The target is a non-specific serine/threonine protein kinase from Equus, possibly a single domain of it.

Target sequence: MLPGLADTSAGRQTCLHDYRVLRTLGEGSFGKVKLALHIPTGTEVAIKIISKKEQSASTAKNLLCEVHSLKTLRHPHIVGLLEVISTEDTLFLVTEFVSGGDMHDHLMKHGPLTEEEARDRFRQLVSALQYCHRRGVVHRDLKPENVLLDPAGSLFATLGGAAEGLGAPQKTRWQ

Starting minibinder: MSEAIKEMIEDLKELLDDEFRFLWERFKSSDDEDSREEFREFFREWIKTVRSYIKIFLYLLYGR

This is the structural model for those sequences.
Amino acid sequence: MLPGLADTSAGRQTCLHDYRVLRTLGEGSFGKVKLALHIPTGTEVAIKIISKKEQSASTAKNLLCEVHSLKTLRHPHIVGLLEVISTEDTLFLVTEFVSGGDMHDHLMKHGPLTEEEARDRFRQLVSALQYCHRRGVVHRDLKPENVLLDPAGSLFATLGGAAEGLGAPQKTRWQ
Amino acid sequence: MSEAIKEMIEDLKELLDDEFRFLWERFKSSDDEDSREEFREFFREWIKTVRSYIKIFLYLLYGR
Repeated sequence: MLPGLADTSAGRQTCLHDYRVLRTLGEGSFGKVKLALHIPTGTEVAIKIISKKEQSASTAKNLLCEVHSLKTLRHPHIVGLLEVISTEDTLFLVTEFVSGGDMHDHLMKHGPLTEEEARDRFRQLVSALQYCHRRGVVHRDLKPENVLLDPAGSLFATLGGAAEGLGAPQKTRWQ
Repeated sequence: MSEAIKEMIEDLKELLDDEFRFLWERFKSSDDEDSREEFREFFREWIKTVRSYIKIFLYLLYGR
């Protein structure tokens, strides 16, 4: 059971007990990623667990605001950010789960893609990032570890860089 | 150069032209220094992303 249930910031109420952690998927730059079950729907999700204790108070507030704005990003080739749960010490980012692993894992298991496959996956990535750029969001940590390939061969850009630290996608305010 | 790389370069040229025009219009609509500085930082990161596209494509194609 994850700690912290009520979060009064921005008027959000969240319920960590709706999720049951199944196992650790790995560790990012500053926290662990867990596979979890969303009990009410029976669906699997990934939960990124970020400690606020290693951040300044102003940095933590800025991170929370930026992460909430990222929750609105929806694209077929972006791992969706489903829920943001903030407690006194910890930030939980609930995302869609992609079972195929990152690009490095996929290529190690299956070898390089054909030229046609590589071009198709690349177009998917660029489409996802253009979507972000048009909304004033840039992915500041684009690398193979932040790109997932599902078993069907679709590519998903993660916003996990945003969730994993200060090198995350940055939203601008220019209007 | 392989055909796949040539096709990727042509795809990128079209996409980057379109995206740059979009970004330039947003920059022209900025009317204070804070907004202009945010755009400059965004644009610097955008350039880094563009450089990474080639590396990622080669990684998909060759596994390295």

All structures and outcomes described here are model predictions, and none has been checked by experiment.

## Variant 1

Changing binder Ile56 to His and Tyr59 to Leu made predicted binding far worse. In the parent, here the starting design, these second-helix residues had covered target Met103, with Ile56 also reaching Leu125 and Tyr59 hydrogen bonding to target His104. The variant could not be placed reliably. A polar ring on a hydrophobic patch and the loss of the tyrosine were both plausible causes.

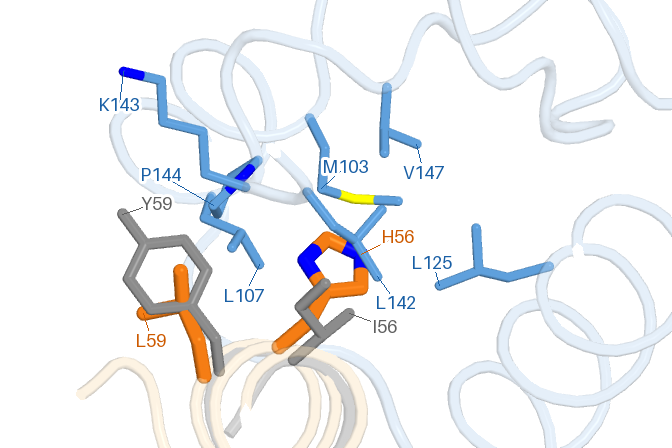
Ile56 to His and Tyr59 to Leu near target Met103, Leu125 and Pro144, with old side chains gray, new ones orange and target residues blue. Each close-up shows one of several predicted models, with close polar atoms joined by dashes; the description keeps to bonds found in a majority of the models.

## Variant 2

With Phe22 to Tyr, Ser29 to Ala and Glu45 to Arg, the binder scored far below the parent. Phe22 had rested against target Arg134, Ser29 had no consistent partner, and Glu45 had formed a salt bridge with target Arg140. No dependable binding mode emerged. Placing one arginine opposite another may have caused repulsion, though that substitution was not isolated.

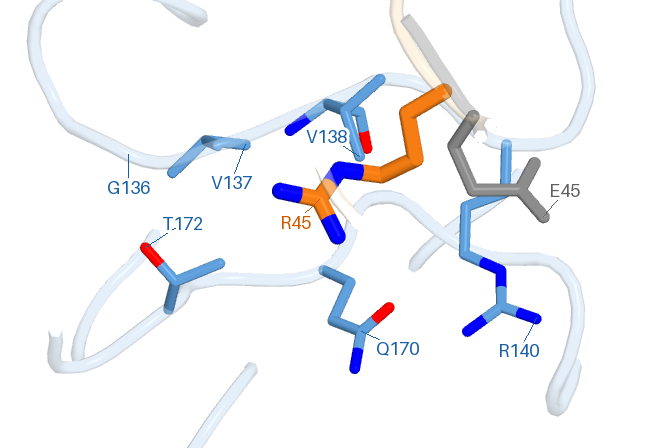
Glu45 to Arg near target Val138 and Arg140, with the variant laid onto the parent's pose.

## Variant 3

Arg26 to Met, Ser35 to Glu and Leu60 to Glu sent computed binding sharply down. Arg26 had lain against target Trp174, while Ser35 made no lasting contact. Leu60 had sat among target Met103, Leu113 and Ala118, a nonpolar pocket where a carboxylate would probably be costly to bury. The variant's position on the target was uncertain.

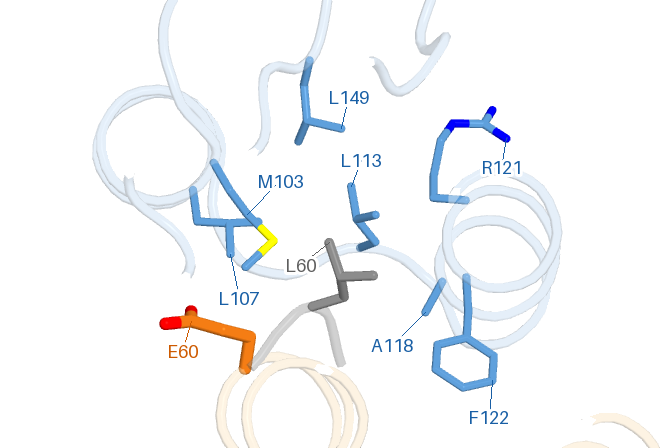
Leu60 to Glu among target Met103, Leu113 and Ala118, with the variant laid onto the parent's pose.

## Variant 4

Ala4 to Pro was predicted to bind better. Both side chains touched target Glu115 from the start of the binder's first helix. Elsewhere, binder Glu19 gained a hydrogen bond to target Gln130 and Leu60 reached target Arg121, while Leu15 left target Val126. Proline suits a helix's first turn and may have adjusted how this helix sat. The variant became the parent.

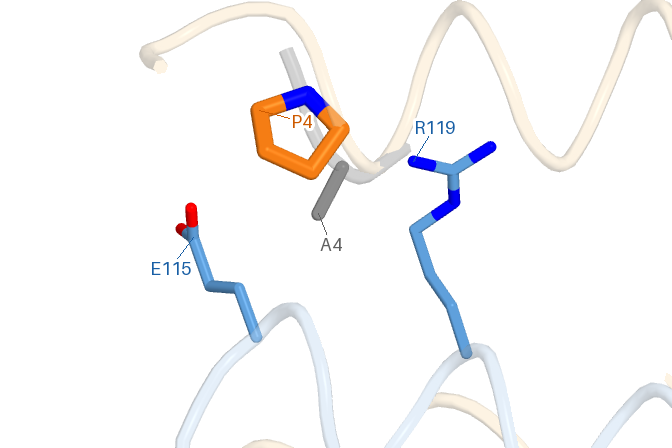
Ala4 to Pro beside target Glu115 and Arg119.

## Variant 5

The combination of Met8 to Gln, Leu23 to Met and Phe42 to Lys scored far below the parent. Met8 had leaned on target Phe122, and Leu23 had only grazed the target. Phe42 had spread across target His133, Gly136, Val137, Val138 and Trp174. No convincing complex was predicted, perhaps because polar side chains replaced hydrophobic ones on both helices.

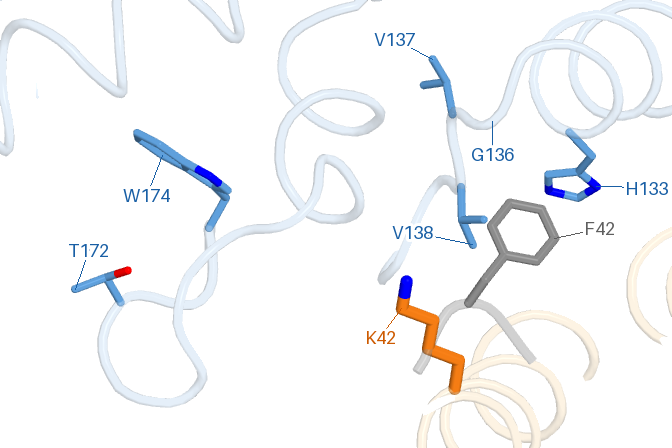
Phe42 to Lys beside target His133, Val138 and Trp174.

## Variant 6

Computed binding fell steeply with Glu38 to Arg, Phe42 to Pro and Leu60 to Phe. Arg38 settled against target Thr172, which the glutamate had only brushed. Phe60 stayed in the leucine's pocket, exchanging target Phe122 for Leu155. Pro42 kept only target Trp174 from the phenylalanine's broad footprint. That loss, along with proline's tendency to distort a helix from within, seemed the likeliest explanation.

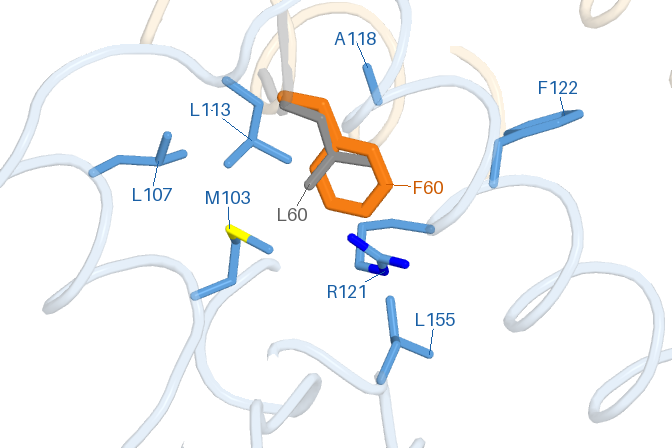
Leu60 to Phe among target Met103, Leu113, Arg121 and Leu155.

## Variant 7

Ser35 to Glu with Ile56 to Tyr was predicted to bind much worse. Position 35 remained free of steady contacts. Tyr56 gave up target Met103 and reached Leu142 and Val147, while binder Leu15 and Glu19 lost their hydrogen bonds to target Gln130. The larger ring may have shifted the binder enough to disturb these distant interactions.

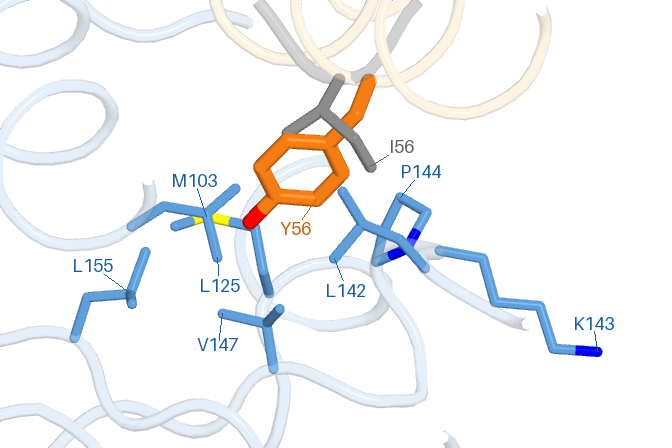
Ile56 to Tyr among target Met103, Leu125, Leu142 and Val147.

## Variant 8

A variant carrying Glu38 to Gln, Phe42 to Leu and Trp46 to Met scored far below the parent. Glu38 had been marginal to the interface, but Phe42 and Trp46 had both pressed on target His133. The new complex was too uncertain to read. Since leucine and methionine are also hydrophobic, ring size and shape may have mattered here.

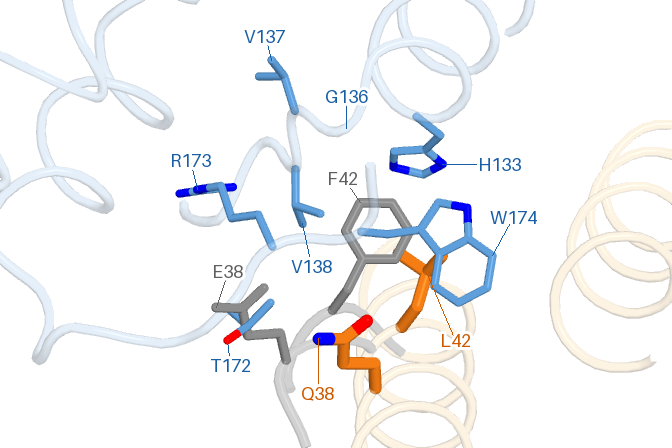
Phe42 to Leu and Glu38 to Gln near target His133, Val138, Arg173 and Trp174.

## Variant 9

Phe39 to His, Glu45 to Ser and Leu61 to Tyr lowered computed binding. His39 lost the phenylalanine's contact with target Trp174, and Ser45 kept target Val138 but no longer reached Arg140. Tyr61 added target Thr114 to the leucine's partners, Glu115 and Ala118. Any benefit from that addition was apparently outweighed.

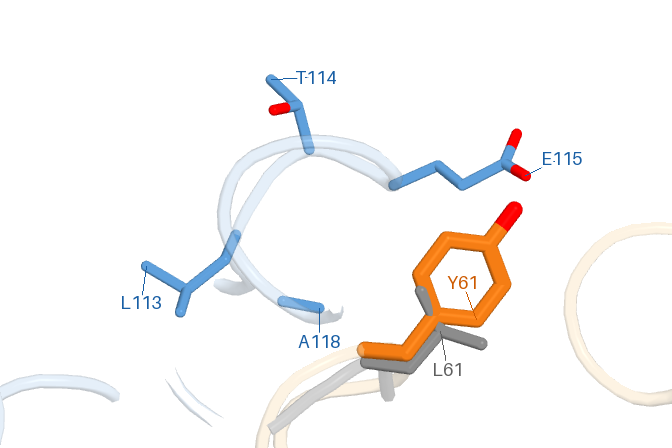
Leu61 to Tyr beside target Thr114, Glu115 and Ala118.

## Variant 10

Leu15 to Asp and Leu60 to Met together scored above the parent. Asp15 retained the backbone hydrogen bond to target Gln130 and also nestled against that polar residue. Met60 occupied the same pocket as the leucine, with a backbone hydrogen bond to target Leu113; its flexible, nonpolar chain plausibly fitted well. Binder Ser2 gained a hydrogen bond to target Glu115, although Glu7 and Asp11 lost salt bridges to target Arg119. Neither substitution could be credited alone, and both were carried forward.

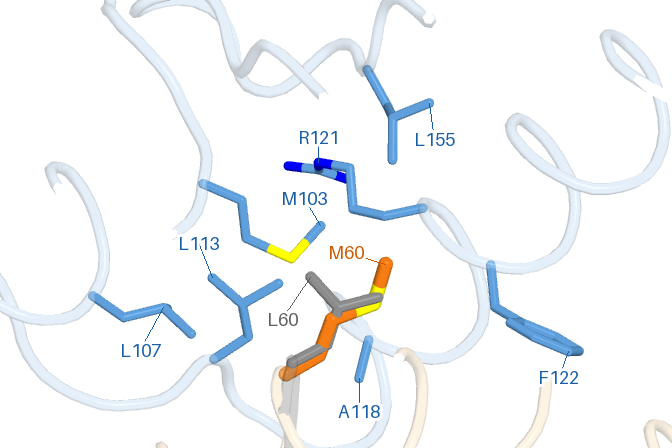
Leu60 to Met among target Met103, Leu113, Ala118 and Phe122.

## Variant 11

Predicted binding was far worse after Met8 to Ala, Glu19 to Ala and Tyr59 to Phe. Ala8 kept target Arg119 and Phe122 but lost Arg123. Ala19 gave up the glutamate's hydrogen bond to target His133 and its contact with Gln130. Phe59 had the same neighbors as the tyrosine. Losing Glu19 was a reasonable suspect, but the effects could not be separated.

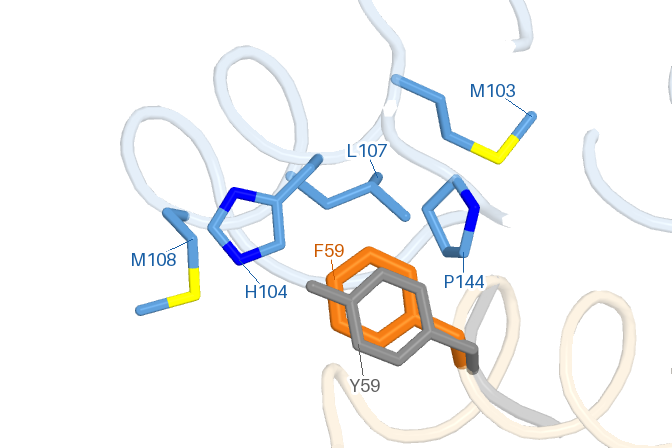
Tyr59 to Phe beside target Met103, His104, Leu107 and Pro144.

## Variant 12

Trp46 to Phe alone drove computed binding far down. The smaller ring still met target His133, but nearby binder Thr49 lost contact with that histidine. New hydrogen bonds from binder Ser52 and Tyr59 did not compensate. The contacts hardly explained so large a drop, though the indole's breadth or its NH group may have been important.

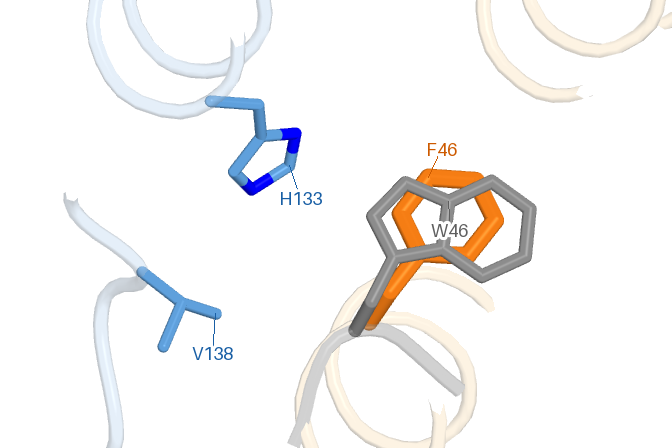
Trp46 to Phe near target His133 and Val138.

## Variant 13

Pairing Trp46 to Phe with Thr49 to Asp scored below the parent. Phe46 again lay on target His133. Where the threonine had simply touched that histidine, Asp49 hydrogen bonded to it and to the backbone of target His139 and Arg140. The drop was smaller than with Phe46 alone, suggesting that the aspartate recovered part of the loss.

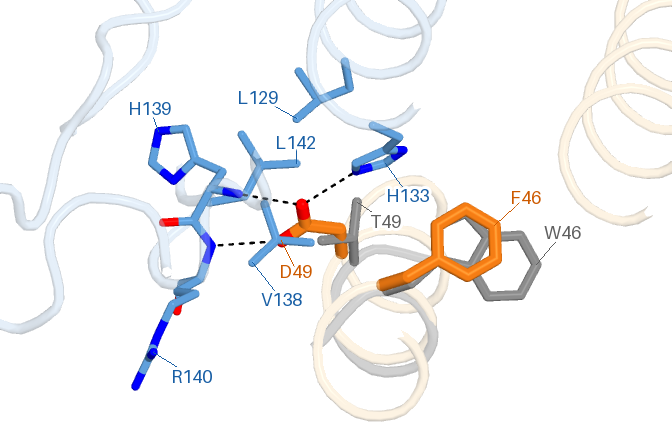
Thr49 to Asp and Trp46 to Phe near target His133, His139 and Arg140.

## Variant 14

Arg26 to Lys left computed binding about the same. The arginine had rested on target Trp174, whereas the lysine found no regular partner, and binder Tyr59 gained a hydrogen bond to target His104. The Arg26 contact therefore seemed to contribute little. The parent was retained.

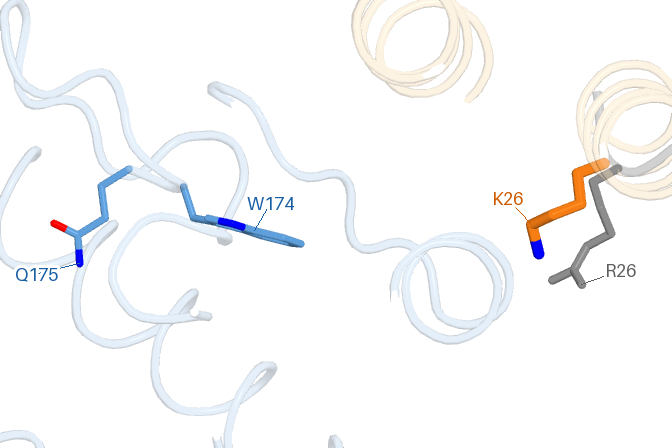
Arg26 to Lys near target Trp174 and Gln175.

## Variant 15

Tyr53 to Ala was predicted to bind far worse. The tyrosine had covered target Phe122, Val126, Leu129 and Leu142, which alanine could only skim. Binder Leu12 also lost target Val126. Removing the ring probably left a gap in the hydrophobic center of the interface.

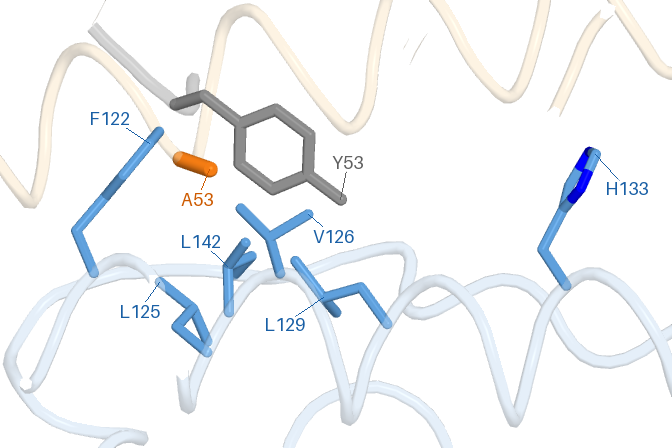
Tyr53 to Ala among target Phe122, Val126, Leu129 and Leu142.

## Variant 16

With Met8 to Ala, Thr49 to Asp and Ser52 to Asn, computed binding went up. Ala8 kept only target Arg119 of the methionine's partners, and Asn52 touched target Leu142 as the serine had. Asp49 again hydrogen bonded to target His133 and the backbone of His139 and Arg140, this time with binder Trp46 present. Variant 13 made the aspartate the likeliest contributor, though it was not isolated here. All three substitutions were kept.

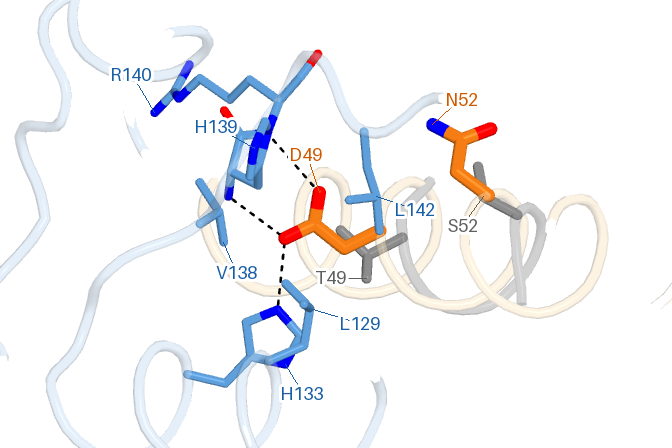
Thr49 to Asp and Ser52 to Asn near target His133, His139, Arg140 and Leu142.

## The resulting design

Variant 16 was the best overall, with a confidently modelled interface and far better predicted binding than the start. It carried Ala4 to Pro, Met8 to Ala, Leu15 to Asp, Thr49 to Asp, Ser52 to Asn and Leu60 to Met.

Final sequence: MSEPIKEAIEDLKEDLDDEFRFLWERFKSSDDEDSREEFREFFREWIKDVRNYIKIFLYMLYGR

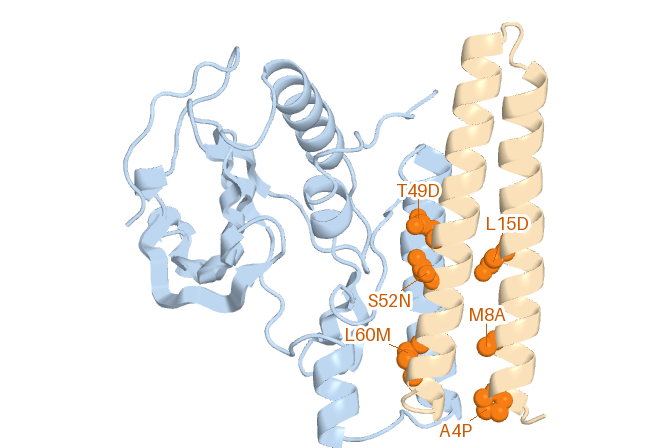
The final complex, with the target pale blue, the binder pale orange and side chains that differ from the start as orange spheres.

## What the target wants

The predictions favored a hydrophobic face on the binder's second helix, with Tyr53 covering target Phe122, Val126, Leu129 and Leu142, and Trp46 against target His133. Single substitutions supported keeping both rings. Evidence from combined changes also favored Phe42 over target Val137 and Val138, a compact aliphatic residue such as Ile56 near target Leu125, Tyr59 beside target His104, and methionine or leucine at position 60 in the pocket by target Leu113.

Around this core, the predictions favored acidic binder residues: Asp49 toward target His133 and the following loop's backbone, Glu19 and Asp15 near target Gln130, and Glu45 by target Arg140. Proline helped at binder position 4, while position 26 tolerated lysine and position 8 could be small.

Shrinking the binder's aromatic residues at 46 or 53 was the clearest thing to avoid. Charge at 60, lysine or proline at 42, a ring at 56 and arginine at 45 appeared only in combinations with much poorer predicted binding, so they remained suspects rather than established causes.